# Mutating a minibinder against an HTH hxlR-type domain-containing protein

The target was an HTH hxlR-type domain-containing protein from unclassified Elusimicrobiota.

Target sequence: MIMELLGHKDYIRVLLALDDKPLRFSALQKALSLKPTQLDRALKSLRKGHWIIPHVAPTAGGRILVEYRLGKRGTAFLRSFNVFSKDAARRTAALGYSEVAELRSLYR

Starting binder sequence: MSLEKILEELRENLFDIALIFSLFLAEFDIPLDEEQAKKSFKVALNDPEMQEIAKEFRERTKKGKSLSKEQLEKVKNFMKKYAKRLEKQ

Predicted structure:
Amino acid sequence: MIMELLGHKDYIRVLLALDDKPLRFSALQKALSLKPTQLDRALKSLRKGHWIIPHVAPTAGGRILVEYRLGKRGTAFLRSFNVFSKDAARRTAALGYSEVAELRSLYR
Amino acid sequence: MSLEKILEELRENLFDIALIFSLFLAEFDIPLDEEQAKKSFKVALNDPEMQEIAKEFRERTKKGKSLSKEQLEKVKNFMKKYAKRLEKQ
Repeated sequence: MIMELLGHKDYIRVLLALDDKPLRFSALQKALSLKPTQLDRALKSLRKGHWIIPHVAPTAGGRILVEYRLGKRGTAFLRSFNVFSKDAARRTAALGYSEVAELRSLYR
Repeated sequence: MSLEKILEELRENLFDIALIFSLFLAEFDIPLDEEQAKKSFKVALNDPEMQEIAKEFRERTKKGKSLSKEQLEKVKNFMKKYAKRLEKQ
């Protein structure tokens, strides 16, 4: 599963979009500008790997509402990513002149 | 290359490393310990090989490709060091 996620940026984008709250298919499609087939494939793969969970609930009008939320792996991923990305942002904001010179040597 | 371009590339590399590490922790059910995670991240920051892996990850994902088998093994080795630190707690 890890190889599939690392090769599919749109799968990762789905996980990131669900960080705040559960979303319906149409909301995910609009937020990510994905074709229906692209999003459907991503959701099936992410559900299979326990990164997301579909939640089915009735509405007041008797219709069925399906929302997607983070599963166990999706929640763990975003918690870790928040920690790492905050540390990365702090480190890049704290760079001084000598640190930039050292970084230039790394990129040669 | 201008300072601003170097900093932007570094930032992108660090976020890509953050992404890869986070996916590994979640996939393999490895607990998050913020202090030990930051240690591993600091080591990766100063490792030219990990920086190159992040650059290649960005380029390969544009083509719908994952990291190479050798690169995945190197990431696994960093994650093993992190996991060993957890055992010492």

All structures and binding effects were predicted by a computer model, and none was measured.

1. The starting binder, serving as the template, received Leu19 to Val, Leu25 to Gln and Glu27 to Phe in helix 1, and the variant ranked lower. Val19 no longer reached target Phe77, Gln25 traded packing against target Phe84 for a hydrogen bond to Ser80, and Phe27 gave up a salt bridge to target Arg73. Any of these losses could have contributed.

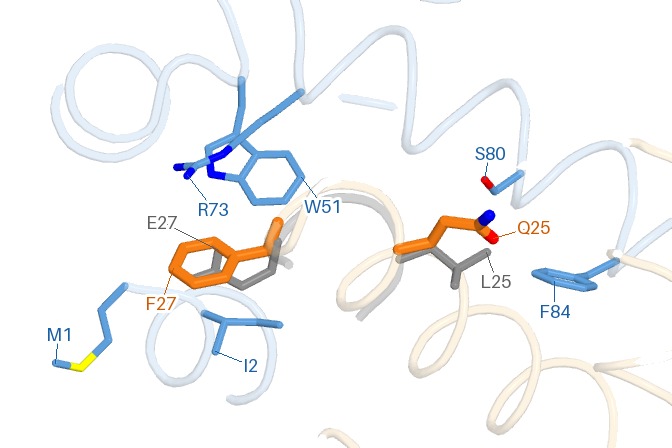
Binder Glu27 to Phe and Leu25 to Gln (old side chains gray, new ones orange), with target Trp51, Arg73, Ser80 and Phe84 in blue. Here and below, any dashes link polar atoms that lie close in one sampled model; only those that persist from model to model count as bonds in the text.

2. Phe24 to Val in helix 1 and Thr61 to Ser in helix 3 left the ranking essentially unchanged, and the template was retained. Valine still met target Ile2, suggesting that this contact did not require an aromatic ring. Binder position 61 only grazed the target with either side chain.

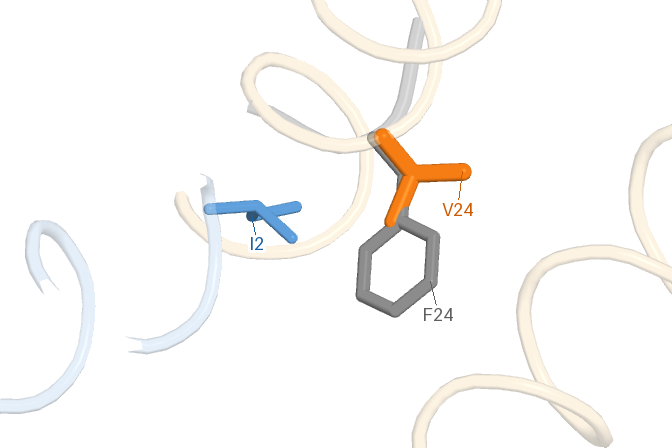
Binder Phe24 to Val beside target Ile2.

3. With Phe21 to Tyr in helix 1 and Phe57 to Tyr in helix 3, the binder was predicted to bind more tightly and became the template. Both rings kept their target partners, Phe84 and Leu6 respectively, and Tyr57 added a hydrogen bond to the backbone of that leucine. Gaining a polar bond without sacrificing packing was a plausible explanation, although neither mutation was tested alone.

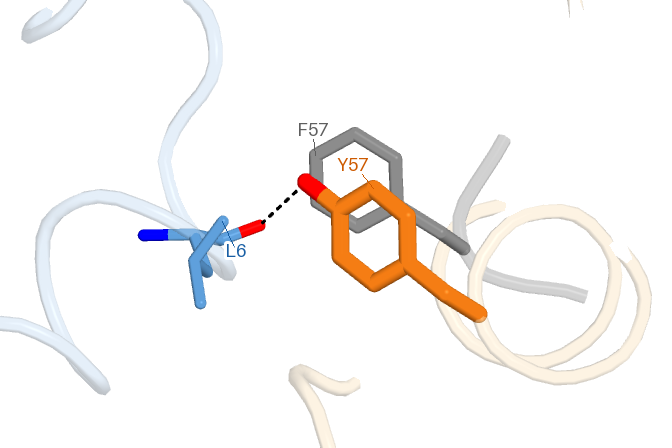
Binder Phe57 to Tyr beside target Leu6.

4. Glu27 to Gln, Lys55 to Tyr and Tyr57 to Val together scored far below the new template. Val57 still touched target Leu6 but had no hydroxyl to bond with its backbone. Gln27 lost target Trp51, and Tyr55, in helix 3, found no lasting partner. The result fitted a useful role for the Tyr57 hydrogen bond without proving it.

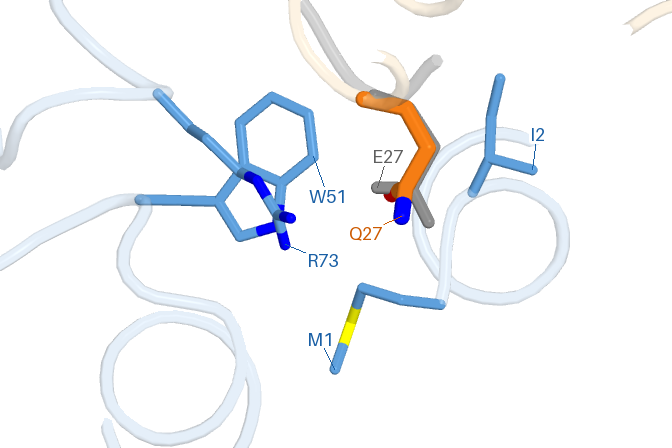
Binder Glu27 to Gln near target Ile2, Trp51 and Arg73.

5. Leu25 to Tyr and, in the adjoining loop, Phe28 to Trp made no appreciable difference to predicted binding and were not kept. Tyr25 stayed against target Phe84 and also reached Ser80, whereas Trp28 lost the contact with target Ile2. The effects may have cancelled, or both positions may simply have been tolerant.

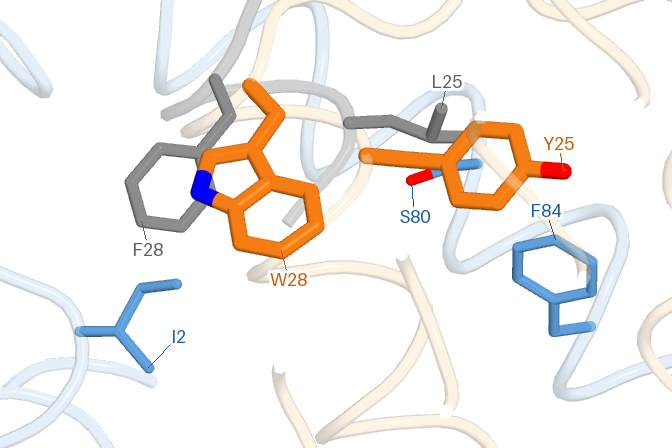
Binder Leu25 to Tyr and Phe28 to Trp, with target Ile2, Ser80 and Phe84.

6. Ala26 to Tyr, paired with the loop mutation Lys65 to Val, was expected to hurt binding severely. The alanine methyl group had nestled among target Trp51, Ala76 and Phe77. Tyrosine lost both aromatic partners and lay against target Arg73 and Ala76, probably because it was too large for the original space. Binder position 65 remained marginal to the interface.

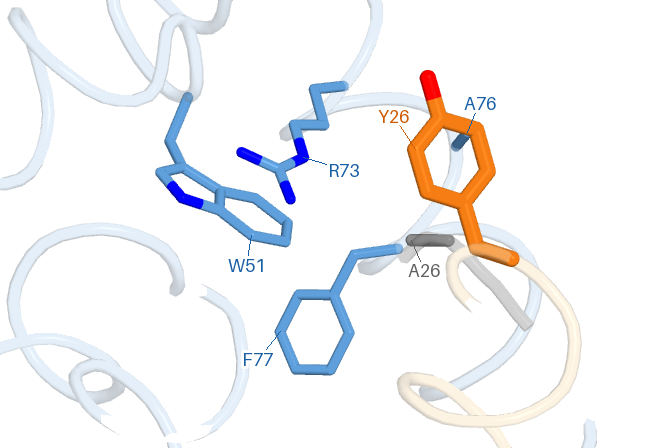
Binder Ala26 to Tyr among target Trp51, Arg73, Ala76 and Phe77.

7. The trial combining Leu19 to Pro, Phe24 to Pro and Ala26 to Gly ranked far lower. The model could not place this binder reliably, so its contacts could not be read. Proline lacks the backbone hydrogen needed for helical bonding and glycine adds flexibility, so the mutations probably disrupted helix 1 as well as removing hydrophobic packing.

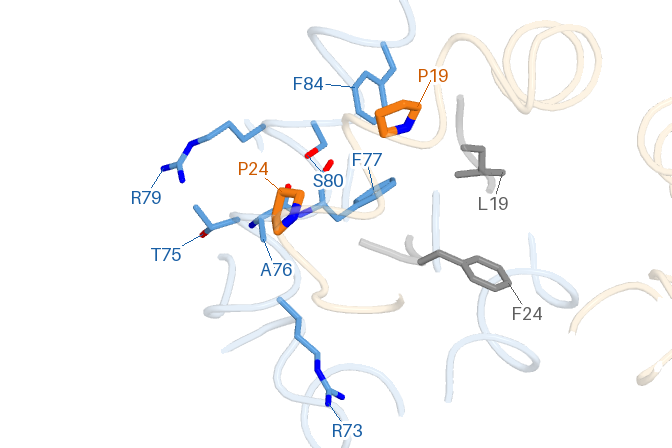
Binder Leu19 to Pro and Phe24 to Pro, overlaid on the template's pose, with target Arg73, Phe77, Ser80 and Phe84.

8. Glu27 to Asp and Ser66 to Lys made the design less likely to bind, by the model. Asp27 preserved the charge but fell short of target Trp51. In the binder loop, Ser66 had touched target Met3 and Leu6 and hydrogen-bonded to the Met3 backbone. Lysine exchanged all of this for a contact with target Gly7, so side-chain length may have mattered at both sites.

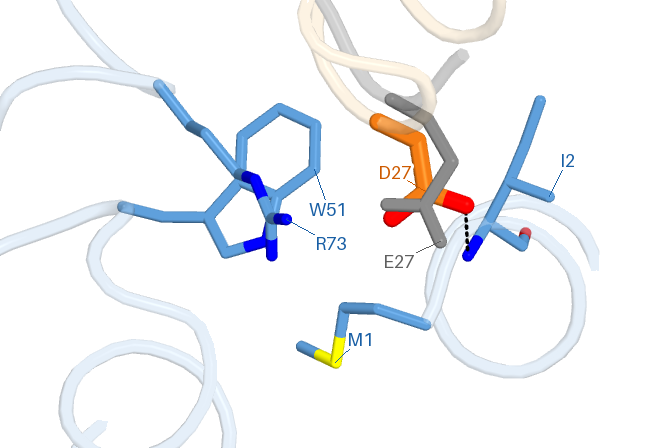
Binder Glu27 to Asp near target Ile2, Trp51 and Arg73.

9. A variant carrying Leu3 to Ile, Arg11 to His and Phe41 to Met scored below the template. In helix 1, Ile3 kept target Val100 and added Leu103, while His11 kept target Thr92. In helix 2, Met41 held target Phe84 but lost Asp87. A flexible chain may have covered this surface less well than a flat ring.

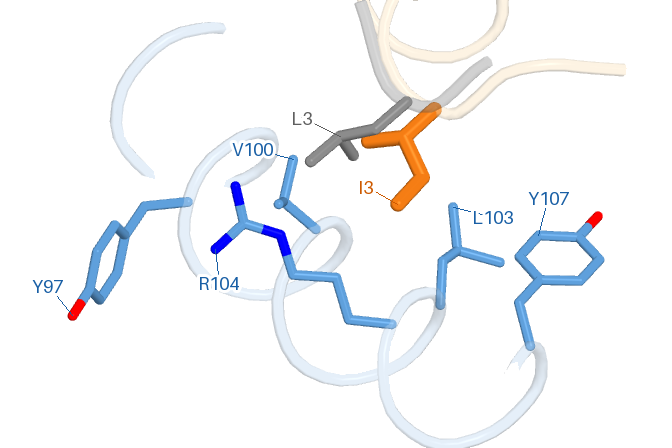
Binder Leu3 to Ile near target Val100, Leu103 and Arg104.

10. Leu3 to Phe, Leu25 to Arg and Phe41 to Leu gave a design predicted to bind much more weakly. All three positions retained their partners, and Phe3 added target Gly96 and Tyr97, so their contacts did not explain the drop. A charge at binder position 25 and a smaller side chain at 41 may both have been poor matches for hydrophobic target Phe84.

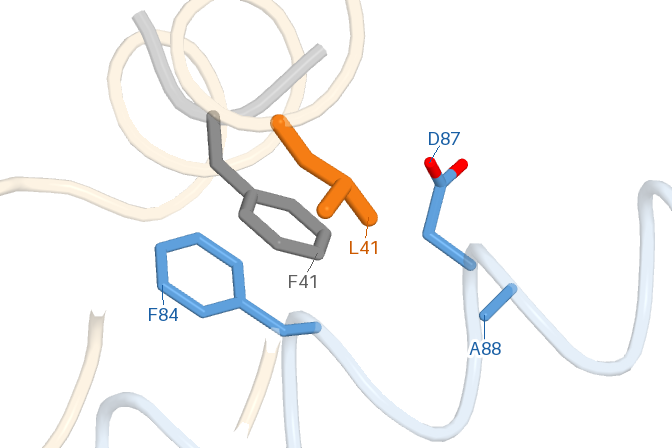
Binder Phe41 to Leu beside target Phe84, Asp87 and Ala88.

11. After Arg11 to Glu, Leu19 to Tyr and Leu45 to Tyr, the binder ranked much lower. Glu11 still met target Thr92, and Tyr45 in helix 2 rested against target Arg91. Tyr19 gained a hydrogen bond to the backbone of target Leu5, but binder Leu23, Ala26 and Glu27 lost target Ile12, Ala76 and Trp51, respectively. The larger ring may have pushed helix 1 out of its close fit.

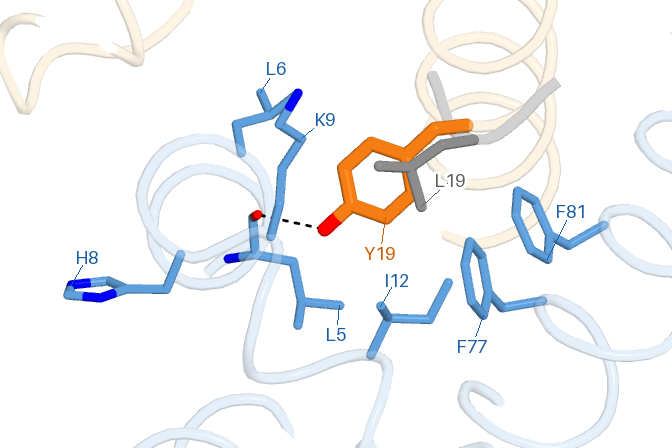
Binder Leu19 to Tyr among target Leu5, Lys9, Ile12, Phe77 and Phe81.

12. Leu3 to Thr with Glu34 to Tyr was expected to hurt binding. Thr3 kept target Val100 and formed a hydrogen bond to Arg104, while Tyr34 in helix 2 gained packing against target Ser80. These apparent gains left the outcome unexplained, though in general an exposed hydrogen bond adds little because water competes for it.

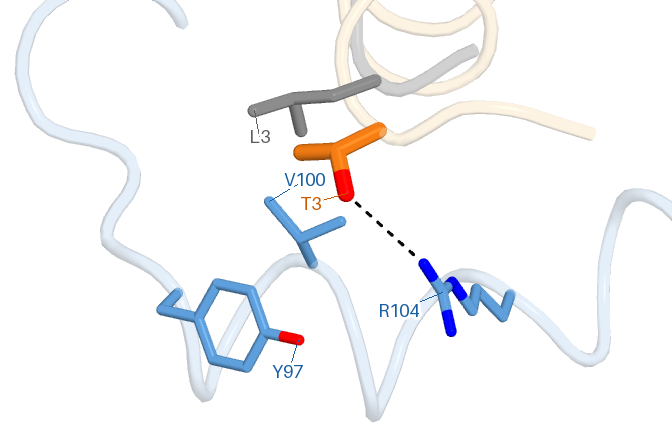
Binder Leu3 to Thr near target Tyr97, Val100 and Arg104.

13. Leu19 to Ile and Lys65 to Gly scored below the template. Like valine earlier, Ile19 missed target Phe77, hinting that branching next to the backbone suited this site poorly. Gly65 may also have loosened its loop, since neighbouring Ser66 and Leu67 both lost their hold on target Met3.

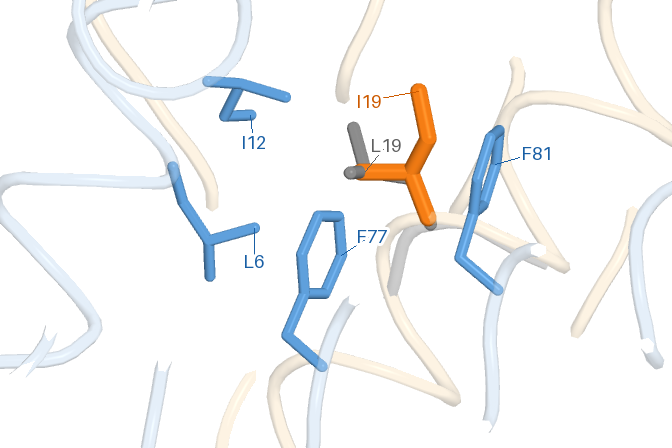
Binder Leu19 to Ile among target Leu6, Ile12, Phe77 and Phe81.

14. Ile20 to Ser and Phe41 to Lys left the design far less likely to bind, by the model. No dependable bound arrangement emerged. Lysine put a charge where a ring had met target Phe84. Ile20, in helix 1, had only brushed target Leu6, so any cost of replacing it may have fallen on the binder's own fold.

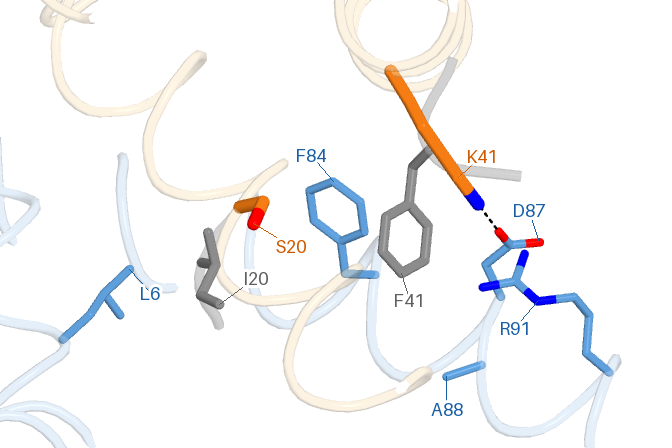
Binder Phe41 to Lys and Ile20 to Ser, with target Leu6, Phe84 and Asp87.

15. Ser22 to Ala, Leu23 to Phe and Glu27 to Ile, all in helix 1, ranked about level with the template and were not adopted. Ala22 kept serine's partners and added target Phe84. Phe23 occupied much the same hydrophobic patch as leucine, exchanging target Ile12 for Met3, and Ile27 retained target Trp51. Largely preserved nonpolar packing may explain the tolerance.

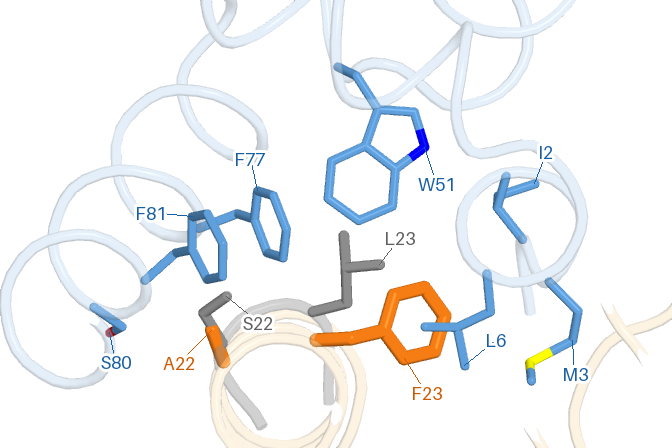
Binder Leu23 to Phe and Ser22 to Ala, with target Ile2, Met3, Trp51, Phe77 and Phe81.

16. With Arg11 to Gln, Asn46 to His and Ser66 to Phe, the binder was predicted to bind more weakly. Gln11 kept target Thr92, and His46 in helix 2 preserved a hydrogen bond to target Arg91. Phe66, however, lost the bond to the target's Met3 backbone and shifted to its Glu4, Gly7 and His8. As with lysine, a large side chain seemed unable to take serine's place.

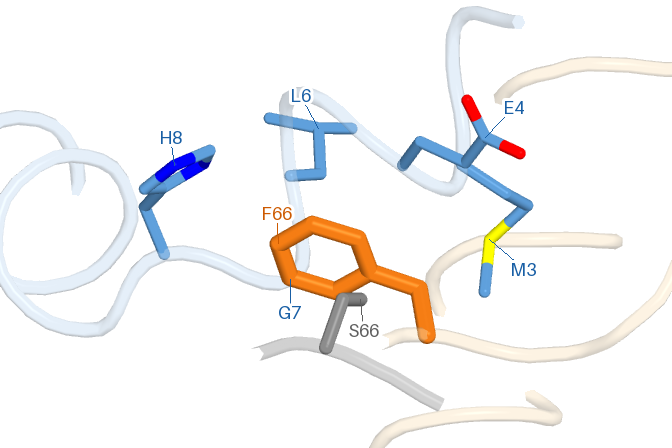
Binder Ser66 to Phe near target Met3, Glu4, Gly7 and His8.

17. Leu7 to Ile and Phe24 to Trp, both in helix 1, scored far below the template. Binder position 7 switched from target Tyr97 to Val100. Trp24 only skimmed target Ile2, which binder Phe28 lost, and binder Ser66 lost packing against target Met3 and Leu6. Since valine had been tolerated at position 24, excess bulk was a possible cause.

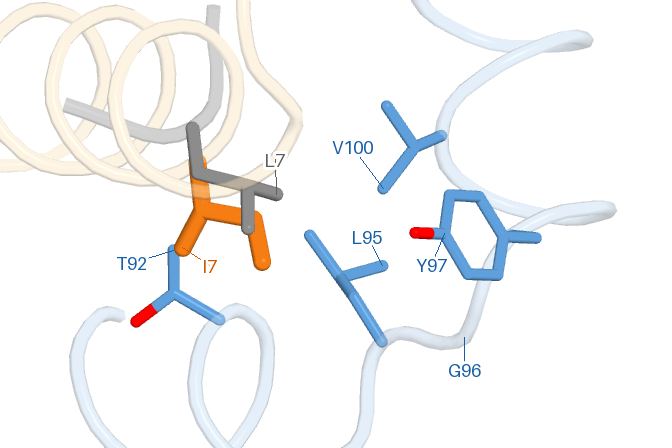
Binder Leu7 to Ile near target Leu95, Tyr97 and Val100.

18. Phe15 to Gln and Asp16 to Ser in helix 1, with Leu72 to Met in helix 4, ranked higher and were carried forward. Phe15 had lain across target Ser85, Ala88 and Ala89, whereas glutamine hydrogen-bonded to both the side chain and backbone of Ser85. Ser16, like aspartate, had no stable target partner, and Met72 kept target Met3. The new bonds offered the most visible explanation, but the mutations were not separated.

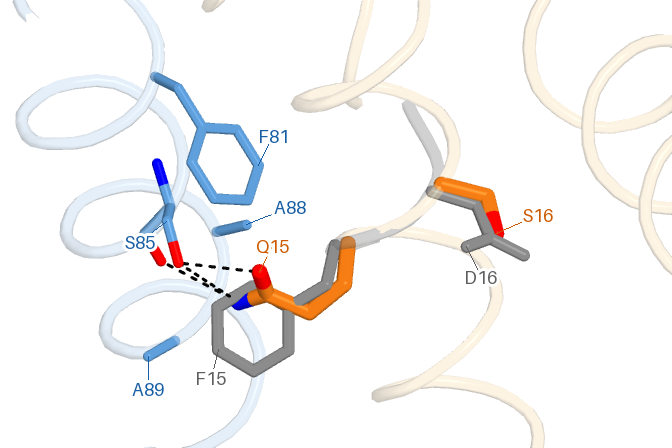
Binder Phe15 to Gln and Asp16 to Ser, with target Phe81, Ser85, Ala88 and Ala89.

The best design came from trial 18 and ranked higher than the starting binder. It carried Phe15 to Gln, Asp16 to Ser, Phe21 to Tyr, Phe57 to Tyr and Leu72 to Met.

Final binder sequence: MSLEKILEELRENLQSIALIYSLFLAEFDIPLDEEQAKKSFKVALNDPEMQEIAKEYRERTKKGKSLSKEQMEKVKNFMKKYAKRLEKQ

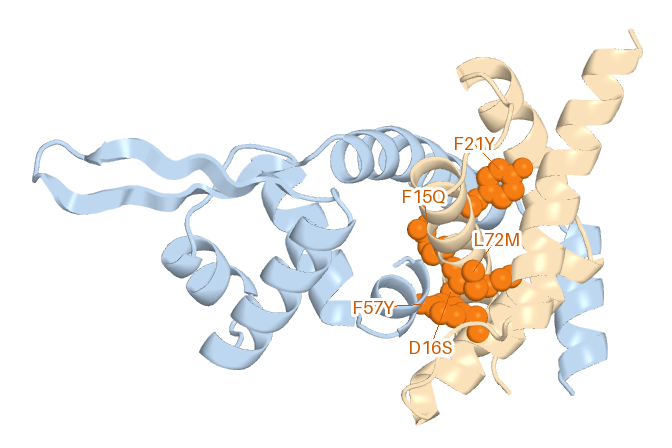
The final complex, with the target pale blue, the binder pale orange and side chains that differ from the start as orange spheres.

For this target, the predictions favored an intact helix 1 fitted against a hydrophobic surface formed by target Ile2, Leu6, Ile12, Trp51, Phe77, Phe81 and Phe84. On the binder, that meant leucine at 19, a small residue at 22, leucine or phenylalanine at 23 and alanine at 26, supported by phenylalanine at 41. Around this core, they favored side chains that hydrogen-bonded to the target backbone: binder Gln15, Tyr57 and Ser66 with target Ser85, Leu6 and Met3, respectively.

The predictions argued against proline or glycine in helix 1, bulky replacements at binder positions 19, 26 and 66, tryptophan at 24 and loss of the ring at 41. Extra contacts were no guarantee of a higher rank, particularly when neighbouring packing was lost. Because every trial combined mutations, each preference for a single position remained an inference.